The target was a DUF4440 domain-containing protein from Oxalobacteraceae.

Target sequence: MRKSIKSFVTAIYLVTFAAMSPVMATDQNTDWEAQVRKADDAYWHDFNFSHSTALKAYLTSDVEFYHDLGGSIIGYEALAKVNAGMDDAKNRGRRMVVPETLRILPMRKGKDIYGALVMGEHDFFSTESGKVVKRTLRASFTHLMLLQDGAWKIARIYSYEHKPVTDTDK

Starting nanobody (VHH), numbered sequentially along the chain: QVQLVESGGGLVRPGGSLRLSCAASGSSFAGMLLGWYRQAPGKQRELVARITVNGRTNYADSVKGRFTISRDNAKNAVYLQMNSLKPEDTAVYYCNAFFVFVAGLPYWGQGTQVTVSS

The two are predicted to dock like this:
């Protein structure tokens, strides 16, 4: 009778270990998209709420920004000057993605994902002394994200189709 | 707090010239789209000239070839050189600046009067 009990315990351990492994491997297939979303969100959070010096870590050295009304900014040093010009400004603005419009598409070389496109619509809000005054514009955006040294970074920023927002827009 | 102050307006005869200046205090013009607007009596305010962060310029058709916008970020200033002035250029001229990349609300100056008459 005591030898039968040891055999049942061994069988229970083997079944338990085999059942857990397949579920964990399946979840990793979406990690790149979640990582891209997290990196893009973190940049724009710090853009809204942090000193401009916090933004360097999110950007490639050759970053380019194209705006349909404001023109283009070529290279990190030029973009850093623009971002620094908004430090301590009373009346600047905030940028917020419209979540239901968001699309994230992979950029591949062979089997490897080297980048992603983050696309959708975003709203801009005017601020005074850190307080939102009103929603001003809605526009389309596209960001090229690149995987560099294990980190997702913004390489290209496009903001276009800027339109005034009315009180009836959701 | 950013404040904009225009200067250089006045009375001038047709064919004359004026140079408008707008100085900012409280922040840098770096990263701002800068412009000049004008409003004649009984009319809506209209764009005259705009200059981007990178120095690209745009002009209303009525002033092309006669007016030149420029910026000096070191002095926190934007200028409008107005040549070959006509009576139709008579208006209050307003300096305008805003953080275009975040669609912030514009800053406006108080305006400076330009009068072109014989």
């Amino acid at each position: 009778m005591r030898k039968s009990i040891k055999s049942f315990v061994t069988a229970i351990y083997l079944v338990t270990f085999a059942a857990m492994s397949p579920v964990m491997a399946t979840d990793q297939n979406t990690d790149w998209e979640a990582q891209v979303r997290k990196a893009d969100d973190a940049y724009w959070h710090d853009f809204n709420f942090s000193h401009s010096t916090a933004l360097k870590a999110y950007l490639t050295s050759d970053v380019e920004f194209y705006h349909d009304l404001g023109g283009s900014i070529i290279g990190y040093e030029a973009l850093a000057k623009v971002n620094a010009g908004m430090d301590d400004a009373k009346n600047r603005g905030r940028r917020m993605v419209v979540p239901e419009t968001l699309r994230i598409l992979p950029m591949r070389k062979g089997k490897d994902i080297y980048g992603a496109l983050v696309m959708g619509e975003h709203d801009f809000f005017s601020t005074e002394s850190g307080k939102v005054v009103k929603r001003t514009l809605r526009a389309s955006f596209t960001h090229l994200m690149l995987l560099q040294d294990g980190a997702w970074k913004i390489a290209r920023i496009y903001s276009y189709e800027h339109k005034p927002v009315t009180d009836t827009d959701k | 707090q950013v404040q904009l102050v225009e200067s250089g307006g006045g009375l001038v005869r047709p064919g004359g010239s004026l140079r408008l200046s707008c100085a900012a205090s409280g922040s840098s013009f770096a990263g701002m789209l800068l412009g000049w607007y004008r409003q004649a009596p009984g009319k809506q305010r209209e764009l005259v000239a705009r200059i981007t962060v990178n120095g690209r310029t745009n002009y209303a058709d009525s002033v092309k070839g006669r007016f030149t916008i420029s910026r000096d970020n070191a002095k926190n200033a934007v200028y409008l050189q107005m040549n070959s002035l006509k009576p139709e250029d008579t208006a209050v001229y307003y300096c305008n600046a805003f953080f275009v990349f975040v669609a912030g609300l514009p800053y406006w100056g108080q305006g400076t009067q330009v009068t072109v008459s014989s």

All structures and binding effects described here were computed, and none was measured.

## Variant 1

The variant combining Leu33 to Asn, Thr52 to Ser, Phe101 to Lys and Tyr107 to Gln was predicted to fall far short of the template (the best design so far, here the starting nanobody). It could not be placed reliably on the target. In the template, Leu33 and Thr52 only grazed the target, whereas Phe101 in CDR3 lay against target Phe65, His67, Gly70, Ile73 and Val82. Burying a charge in that largely hydrophobic pocket was a likely cost.

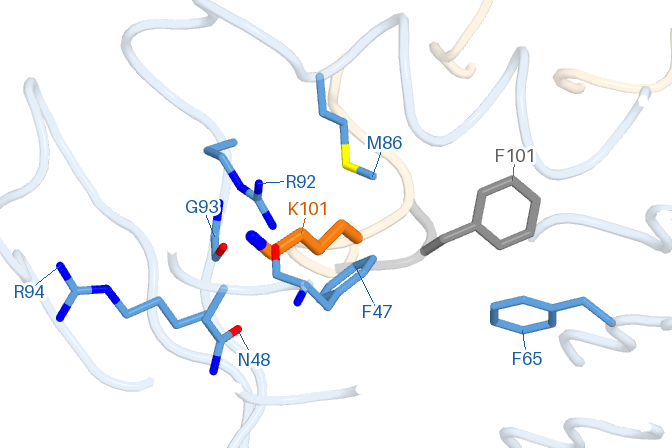
Phe101 to Lys, overlaid on the template's pose near target Phe47, Phe65 and Met86, with the old side chain gray, the new one orange and target residues blue. Dashes in these pictures mark polar contacts in a single prediction; the text follows the consensus of the predictions, so the two can differ.

## Variant 2

Bottom line on Asn54 to Met, Phe101 to Ser, Ala103 to Gly and Tyr107 to Phe: much poorer predicted binding, with no dependable binding geometry. Serine would leave the pocket around position 101 mostly empty, while glycine removed the methyl group from a CDR3 residue that had rested on target Phe124 and Leu137. Either loss could have contributed.

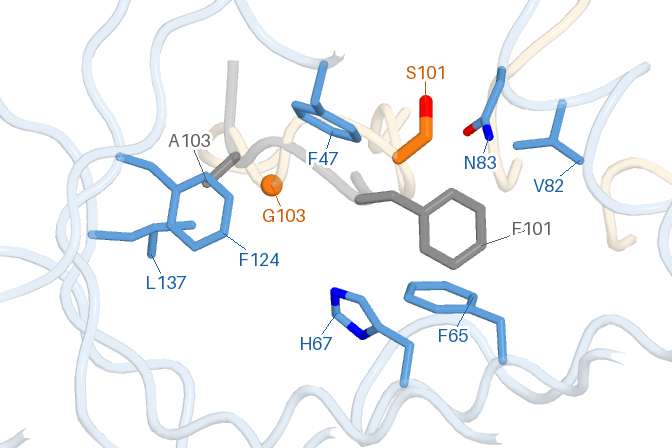
Phe101 to Ser and Ala103 to Gly, with target Phe65, Val82, Phe124 and Leu137.

## Variant 3

With Phe101 to Trp and Ala103 to Leu, modelled binding went down sharply, and no convincing complex emerged. Both substitutions kept hydrophobic character but added bulk where the template already touched the target, so crowding at one or both sites was a reasonable inference.

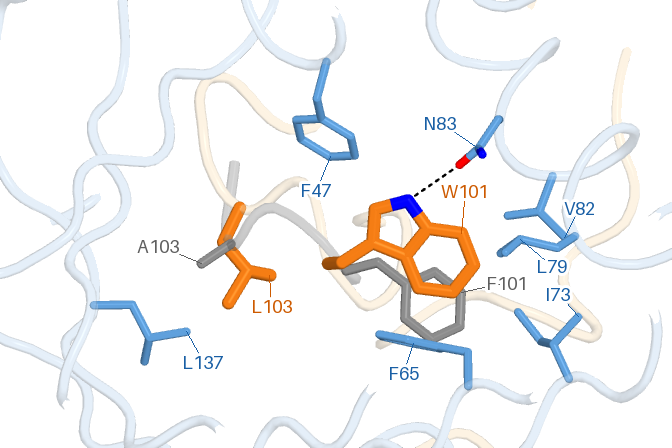
Phe101 to Trp and Ala103 to Leu, with target Phe65, Ile73, Val82 and Leu137.

## Variant 4

The variant carrying Ala30 to Phe, Thr52 to Arg and Leu105 to Phe was predicted to bind far less strongly. Its position on the target was uncertain. Ala30 in CDR1 and Thr52 in CDR2 had only brushed target Lys81 and Gly70, respectively, and Leu105 in CDR3 had leaned on target Ser126. All three grew larger, but those light contacts did not explain so large a drop.

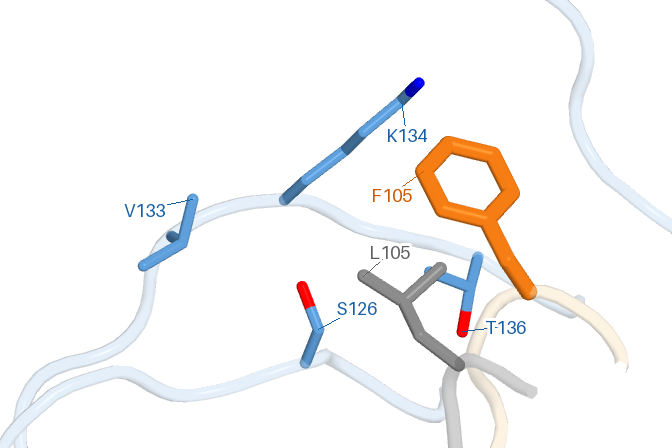
Leu105 to Phe, with target Ser126, Val133, Lys134 and Thr136.

## Variant 5

With Phe101 to Thr and Tyr107 to Phe engineered in, the nanobody was predicted to be a much looser partner, lacking a well-defined pose. Threonine was probably too short and polar for the pocket. Tyr107 in CDR3 had hydrogen-bonded to the backbone of target Asn91, and phenylalanine lacks the hydroxyl for such a bond.

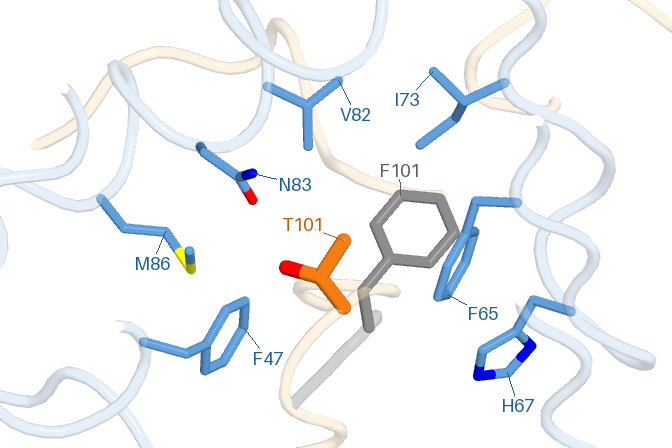
Phe101 to Thr, with target Phe65, His67, Ile73 and Val82.

## Variant 6

One would expect the variant with Leu33 to Tyr and Tyr107 to Trp to bind far more weakly than the template. No trustworthy pose was found, even with Phe101 intact. Larger rings may have fitted poorly, either at position 33 in CDR1, near target Leu69, or at position 107, against target Asn91.

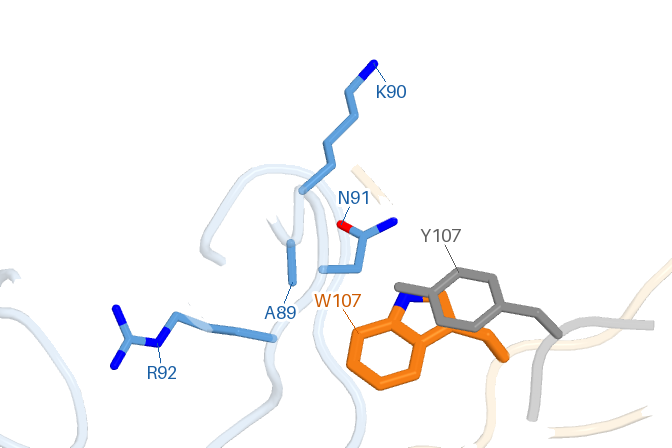
Tyr107 to Trp, with target Ala89, Lys90, Asn91 and Arg92.

## Variant 7

In predicted binding, the variant with Phe99 to Trp, Val102 to Thr and Gly104 to Ala greatly underperformed the template, and its placement was unresolved. Within CDR3, Phe99 had covered target Gly85, Met86, Ala89 and Arg92, while Val102 had sat against target Phe47, Met86 and Gly93. Threonine keeps valine's shape but would put a hydroxyl on that nonpolar surface, and tryptophan may have been too large. Gly104 had scarcely reached the target.

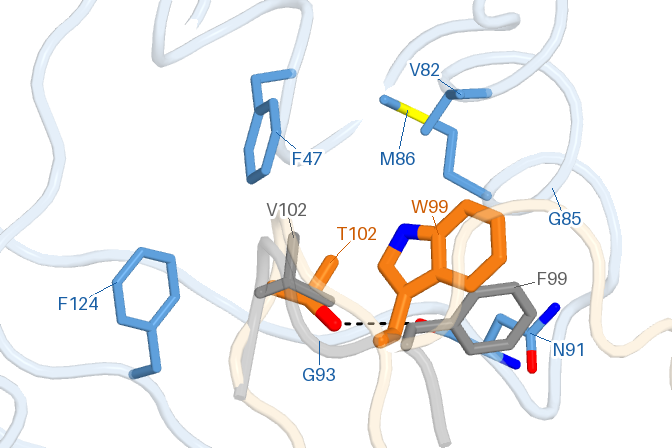
Val102 to Thr and Phe99 to Trp, with target Phe47, Gly85, Met86 and Gly93.

## Variant 8

For Val100 to Gln with Tyr107 to Leu, the bottom line was far poorer computed binding and no credible pose. Val100 in CDR3 had lain against target Leu69 and Gly70, with a backbone hydrogen bond to target His67. Glutamine could in principle keep that bond, but its long polar side chain may have fitted badly. Leucine also gave up the ring and hydroxyl of Tyr107.

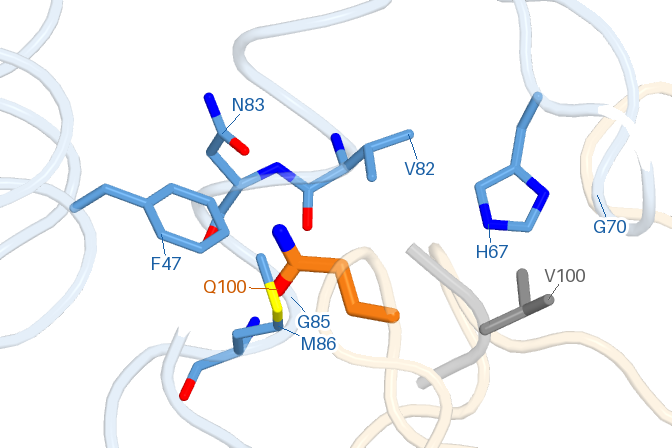
Val100 to Gln, overlaid on the template's pose near target Phe47, His67 and Gly70.

## Variant 9

Making Val100 to Thr, Phe101 to Ser, Leu105 to Ser and Tyr107 to His sent predicted binding steeply down and left the docking uncertain. Three hydrophobic CDR3 contact residues became polar at once, which probably stripped away much of the surface the loop had buried against the target.

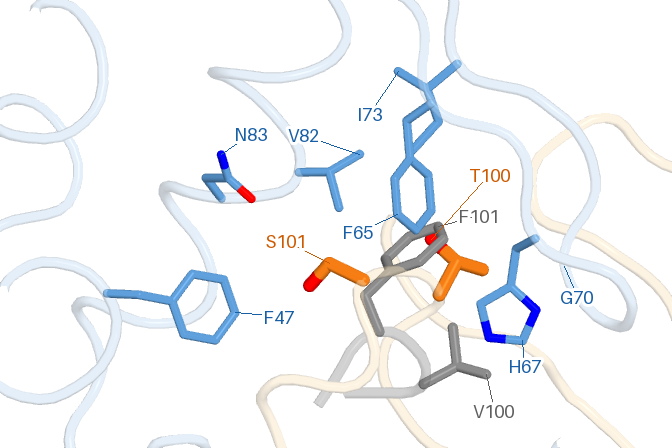
Phe101 to Ser and Val100 to Thr, with target Phe65, His67, Gly70 and Ile73.

## Variant 10

The variant with Ala30 to Glu, Phe101 to Leu and Gly104 to Ser was predicted to bind more strongly, and it became the template. Leu101 gave up target His67 and Gly70, kept Phe65, Ile73 and Val82, and added Phe47, Leu79 and Met86. A branched aliphatic side chain apparently suited this pocket.

Glu30 now rested on target Lys81 and Val82. Ser104 hydrogen-bonded to the backbone of target Arg92 and used its own backbone to bond to target Thr136. Binder Leu33, Thr52 and Val53 also gained packing on target Gly70 or Gly71, although Phe99 and Ala103 lost some contact. All three substitutions added interactions, so none could take sole credit.

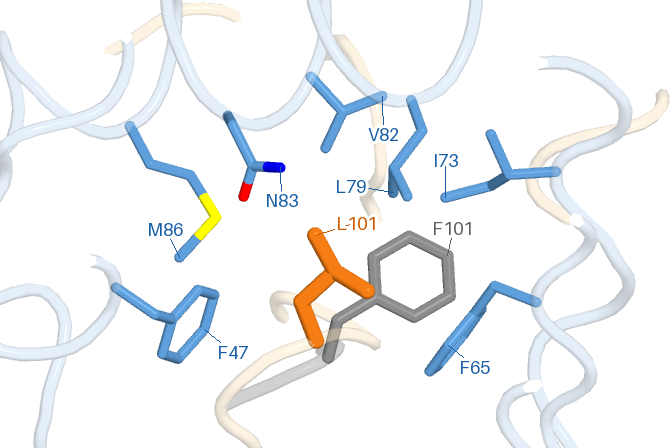
Phe101 to Leu, with target Phe47, Phe65, Ile73, Leu79, Val82 and Met86.

## Variant 11

Given Thr52 to Ala, Val53 to Asn, Asn54 to Ser and Val102 to Asn, the target was predicted to find the nanobody a far looser partner, with no settled pose. Those CDR2 residues had run along target Gly70 to Ser72, with Val53 bonded backbone to backbone with Gly70 and Asn54 bonded to Ser72. Changing them may have loosened this pairing, while Asn102 brought a polar amide to the site beside target Phe47.

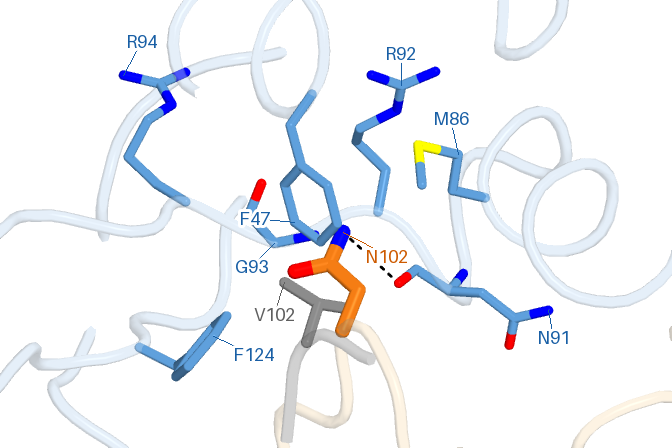
Val102 to Asn, with target Phe47, Met86, Gly93 and Arg94.

## Variant 12

One would expect the variant with Asn54 to Asp and Ala103 to Thr to bind more tightly than the template, which it replaced. Asp54 kept the hydrogen bond to target Ser72, added another to its backbone and touched target Gly71. A carboxylate can accept bonds from both a hydroxyl and a backbone NH, which suited that spot. Thr103 stayed on target Phe124 and regained Leu137, suggesting room for a little more than alanine.

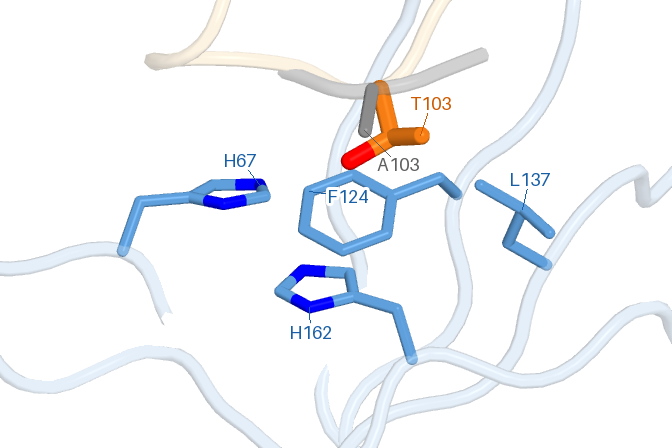
Ala103 to Thr, with target His67, Phe124, Leu137 and His162.

## Variant 13

The variant with Val53 to Ile, Val102 to Gln and Thr103 to Pro underperformed the template in predicted binding. Ile53 kept its backbone bond and extended to target Ile73, Gln102 additionally reached target Phe124, and Pro103 retained threonine's partners. Elsewhere, binder Gln1 gained contacts, Phe99 traded target Ala89 for Gly85, and Leu105 lost target Thr136. The contacts offered no clear explanation, though a polar glutamine against target Phe47 may have been costly.

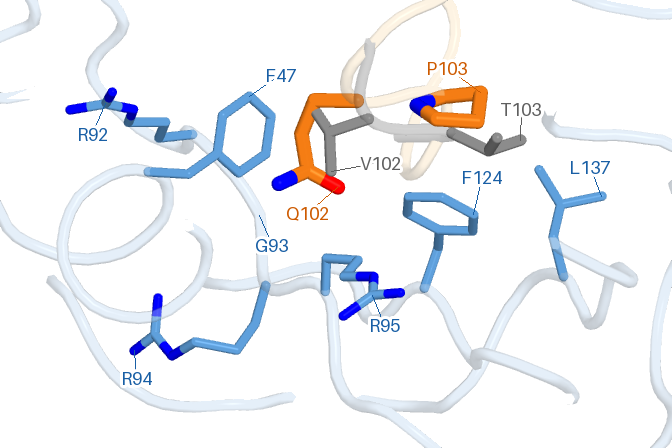
Val102 to Gln and Thr103 to Pro, with target Phe47, Gly93, Phe124 and Leu137.

## Variant 14

The verdict on Val53 to Ile, Phe98 to Met and Val102 to Gln: poorer predicted binding. Gln102 added a hydrogen bond to the backbone of target Gly93, and Met98 in CDR3 just grazed target Leu137, but binder Thr103 and Leu105 lost packing on target Phe124 and Thr136, respectively. Ile53 and Gln102 had now appeared together in two weaker variants, casting suspicion on the pair without separating them.

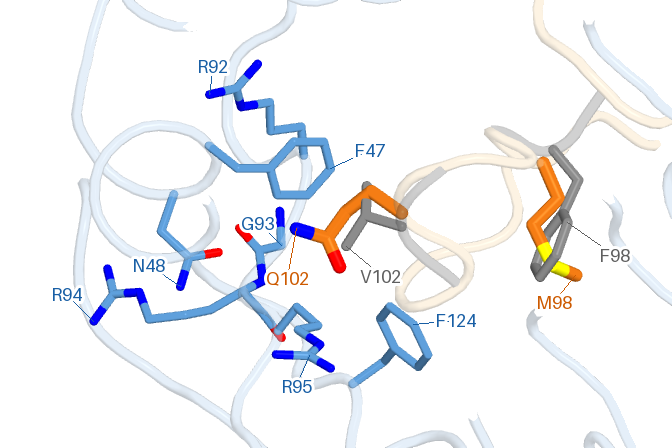
Val102 to Gln and Phe98 to Met, with target Phe47, Gly93, Arg94 and Phe124.

## Variant 15

When Glu30 to Met, Gly31 to Met and Val53 to Leu were made, computed binding fell heavily and no reliable pose remained. Met30 removed the negative charge beside target Lys81, and Met31 put a long side chain where CDR1 had skimmed target Val82. Leu53 may also have disturbed the close fit along target Gly70 to Ser72.

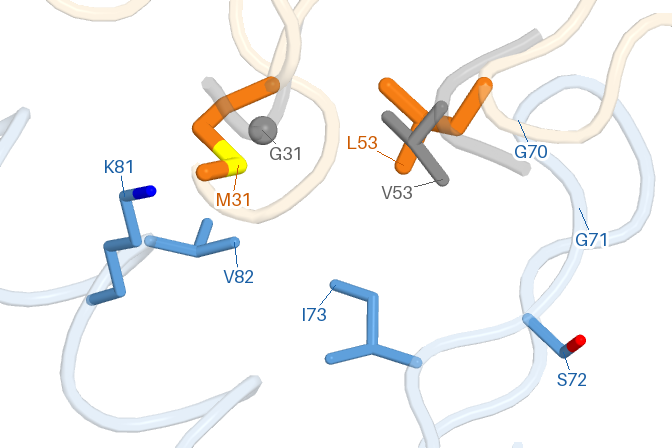
Val53 to Leu and Gly31 to Met, with target Gly70, Ser72, Lys81 and Val82.

## Variant 16

The variant with Glu30 to Phe, Asp54 to Glu and Tyr107 to Asn was expected to bind much less strongly. Phe30 touched target Lys81 and Val82 but offered no complementary charge. The longer Glu54 kept the bond to the backbone of target Ser72 and lost the other. Asn107 made no lasting contact, whereas tyrosine had bonded to the backbone of target Lys90. These polar losses plausibly added up.

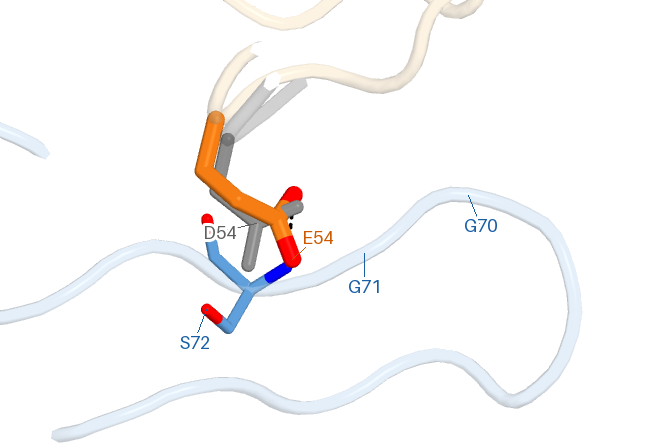
Asp54 to Glu, with target Gly70, Gly71 and Ser72.

## Variant 17

Engineering in Ser28 to Asn, Leu33 to Thr, Phe99 to Val and Thr103 to Pro gave the target a tighter predicted partner, which became the template. In CDR1, Asn28 hydrogen-bonded to the backbone of target Val82 and touched Gly85, where serine had made no stable contact. Thr33 added a bond to the backbone of target Gly70, something leucine's side chain could not do.

Val99 kept target Met86 but released Ala89, and Pro103 stayed on target Phe124 and Leu137. Binder Val53, Asp54 and Phe98 gained packing, while Val100 and Leu105 lost some. The new hydrogen bonds were a plausible source of the gain. Pro103 had also appeared in a weaker variant, so its own contribution was unclear.

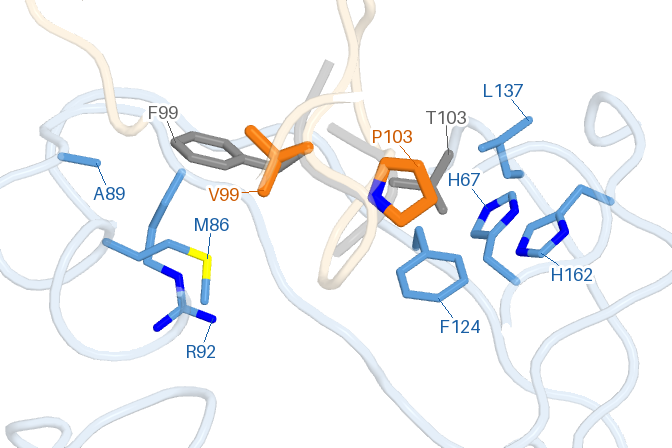
Thr103 to Pro and Phe99 to Val, with target Met86, Ala89, Phe124 and Leu137.

## Variant 18

One would expect the variant with Glu30 to Tyr, Gly31 to Asn, Val100 to Ile and Leu101 to Asp to bind far more weakly than the template. It yielded no believable complex. Tyr30 removed the salt bridge that Glu30 had by then formed with target Lys81, and Asp101 would have buried a carboxylate in the hydrophobic pocket. These likely costs obscured any effect of the other two substitutions.

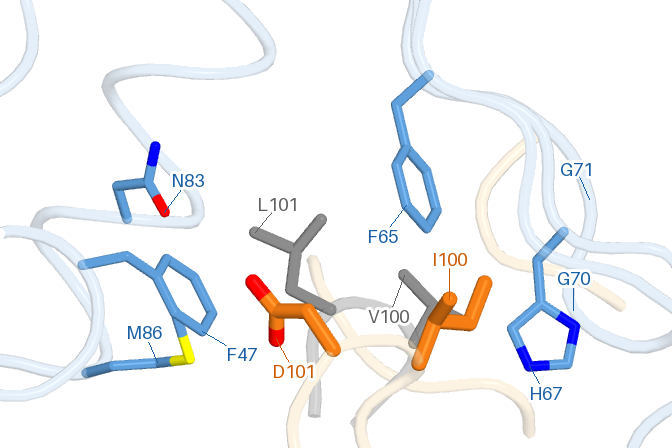
Leu101 to Asp and Val100 to Ile, overlaid on the template's pose near target Phe47, Phe65, Gly70 and Met86.

## What the predictions favored

Variant 17 was the best design overall, with a confidently modelled interface and far better predicted binding than the starting nanobody.

Final sequence: QVQLVESGGGLVRPGGSLRLSCAASGSNFEGMTLGWYRQAPGKQRELVARITVDGRTNYADSVKGRFTISRDNAKNAVYLQMNSLKPEDTAVYYCNAFVVLVPSLPYWGQGTQVTVSS

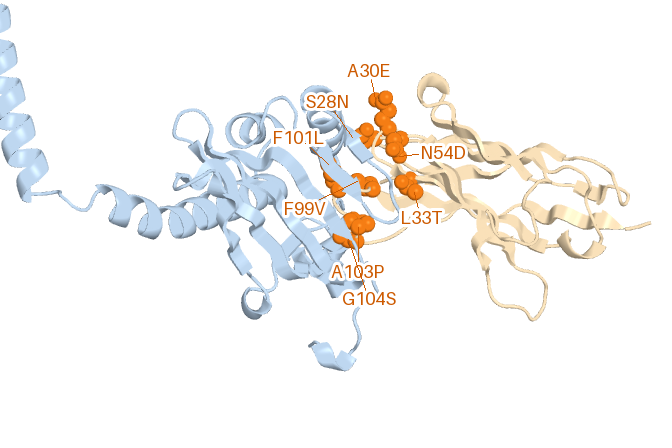
The final complex, with the target pale blue, the binder pale orange and side chains differing from the start shown as orange spheres.

Because substitutions always came in groups, the preferences at single positions remained inferences. The predictions favored a compact, hydrophobic CDR3. Leu101 filled the pocket formed by target Phe47, Phe65, Ile73, Leu79, Val82 and Met86, flanked by valines at binder positions 99, 100 and 102. Phe98 lay on target His67, Leu69 and Gly70, and a small residue at 103, finally proline, covered target Phe124 and Leu137.

Around that core, they favored short polar side chains that could reach the target's backbone: Asn28 to Val82, Thr33 to Gly70, Asp54 to Ser72 and Ser104 to Phe125. Binder Thr52 and Val53 lay along target Gly70 and Gly71, and an acidic residue at binder position 30 complemented target Lys81.

On this evidence, the things to avoid were charged, small polar or oversized residues at 101, polar residues at 100 and 102, and larger side chains at 53. Every variant that replaced Tyr107 also fared badly, so keeping it was the cautious choice, although it was not among the final design's main contacts.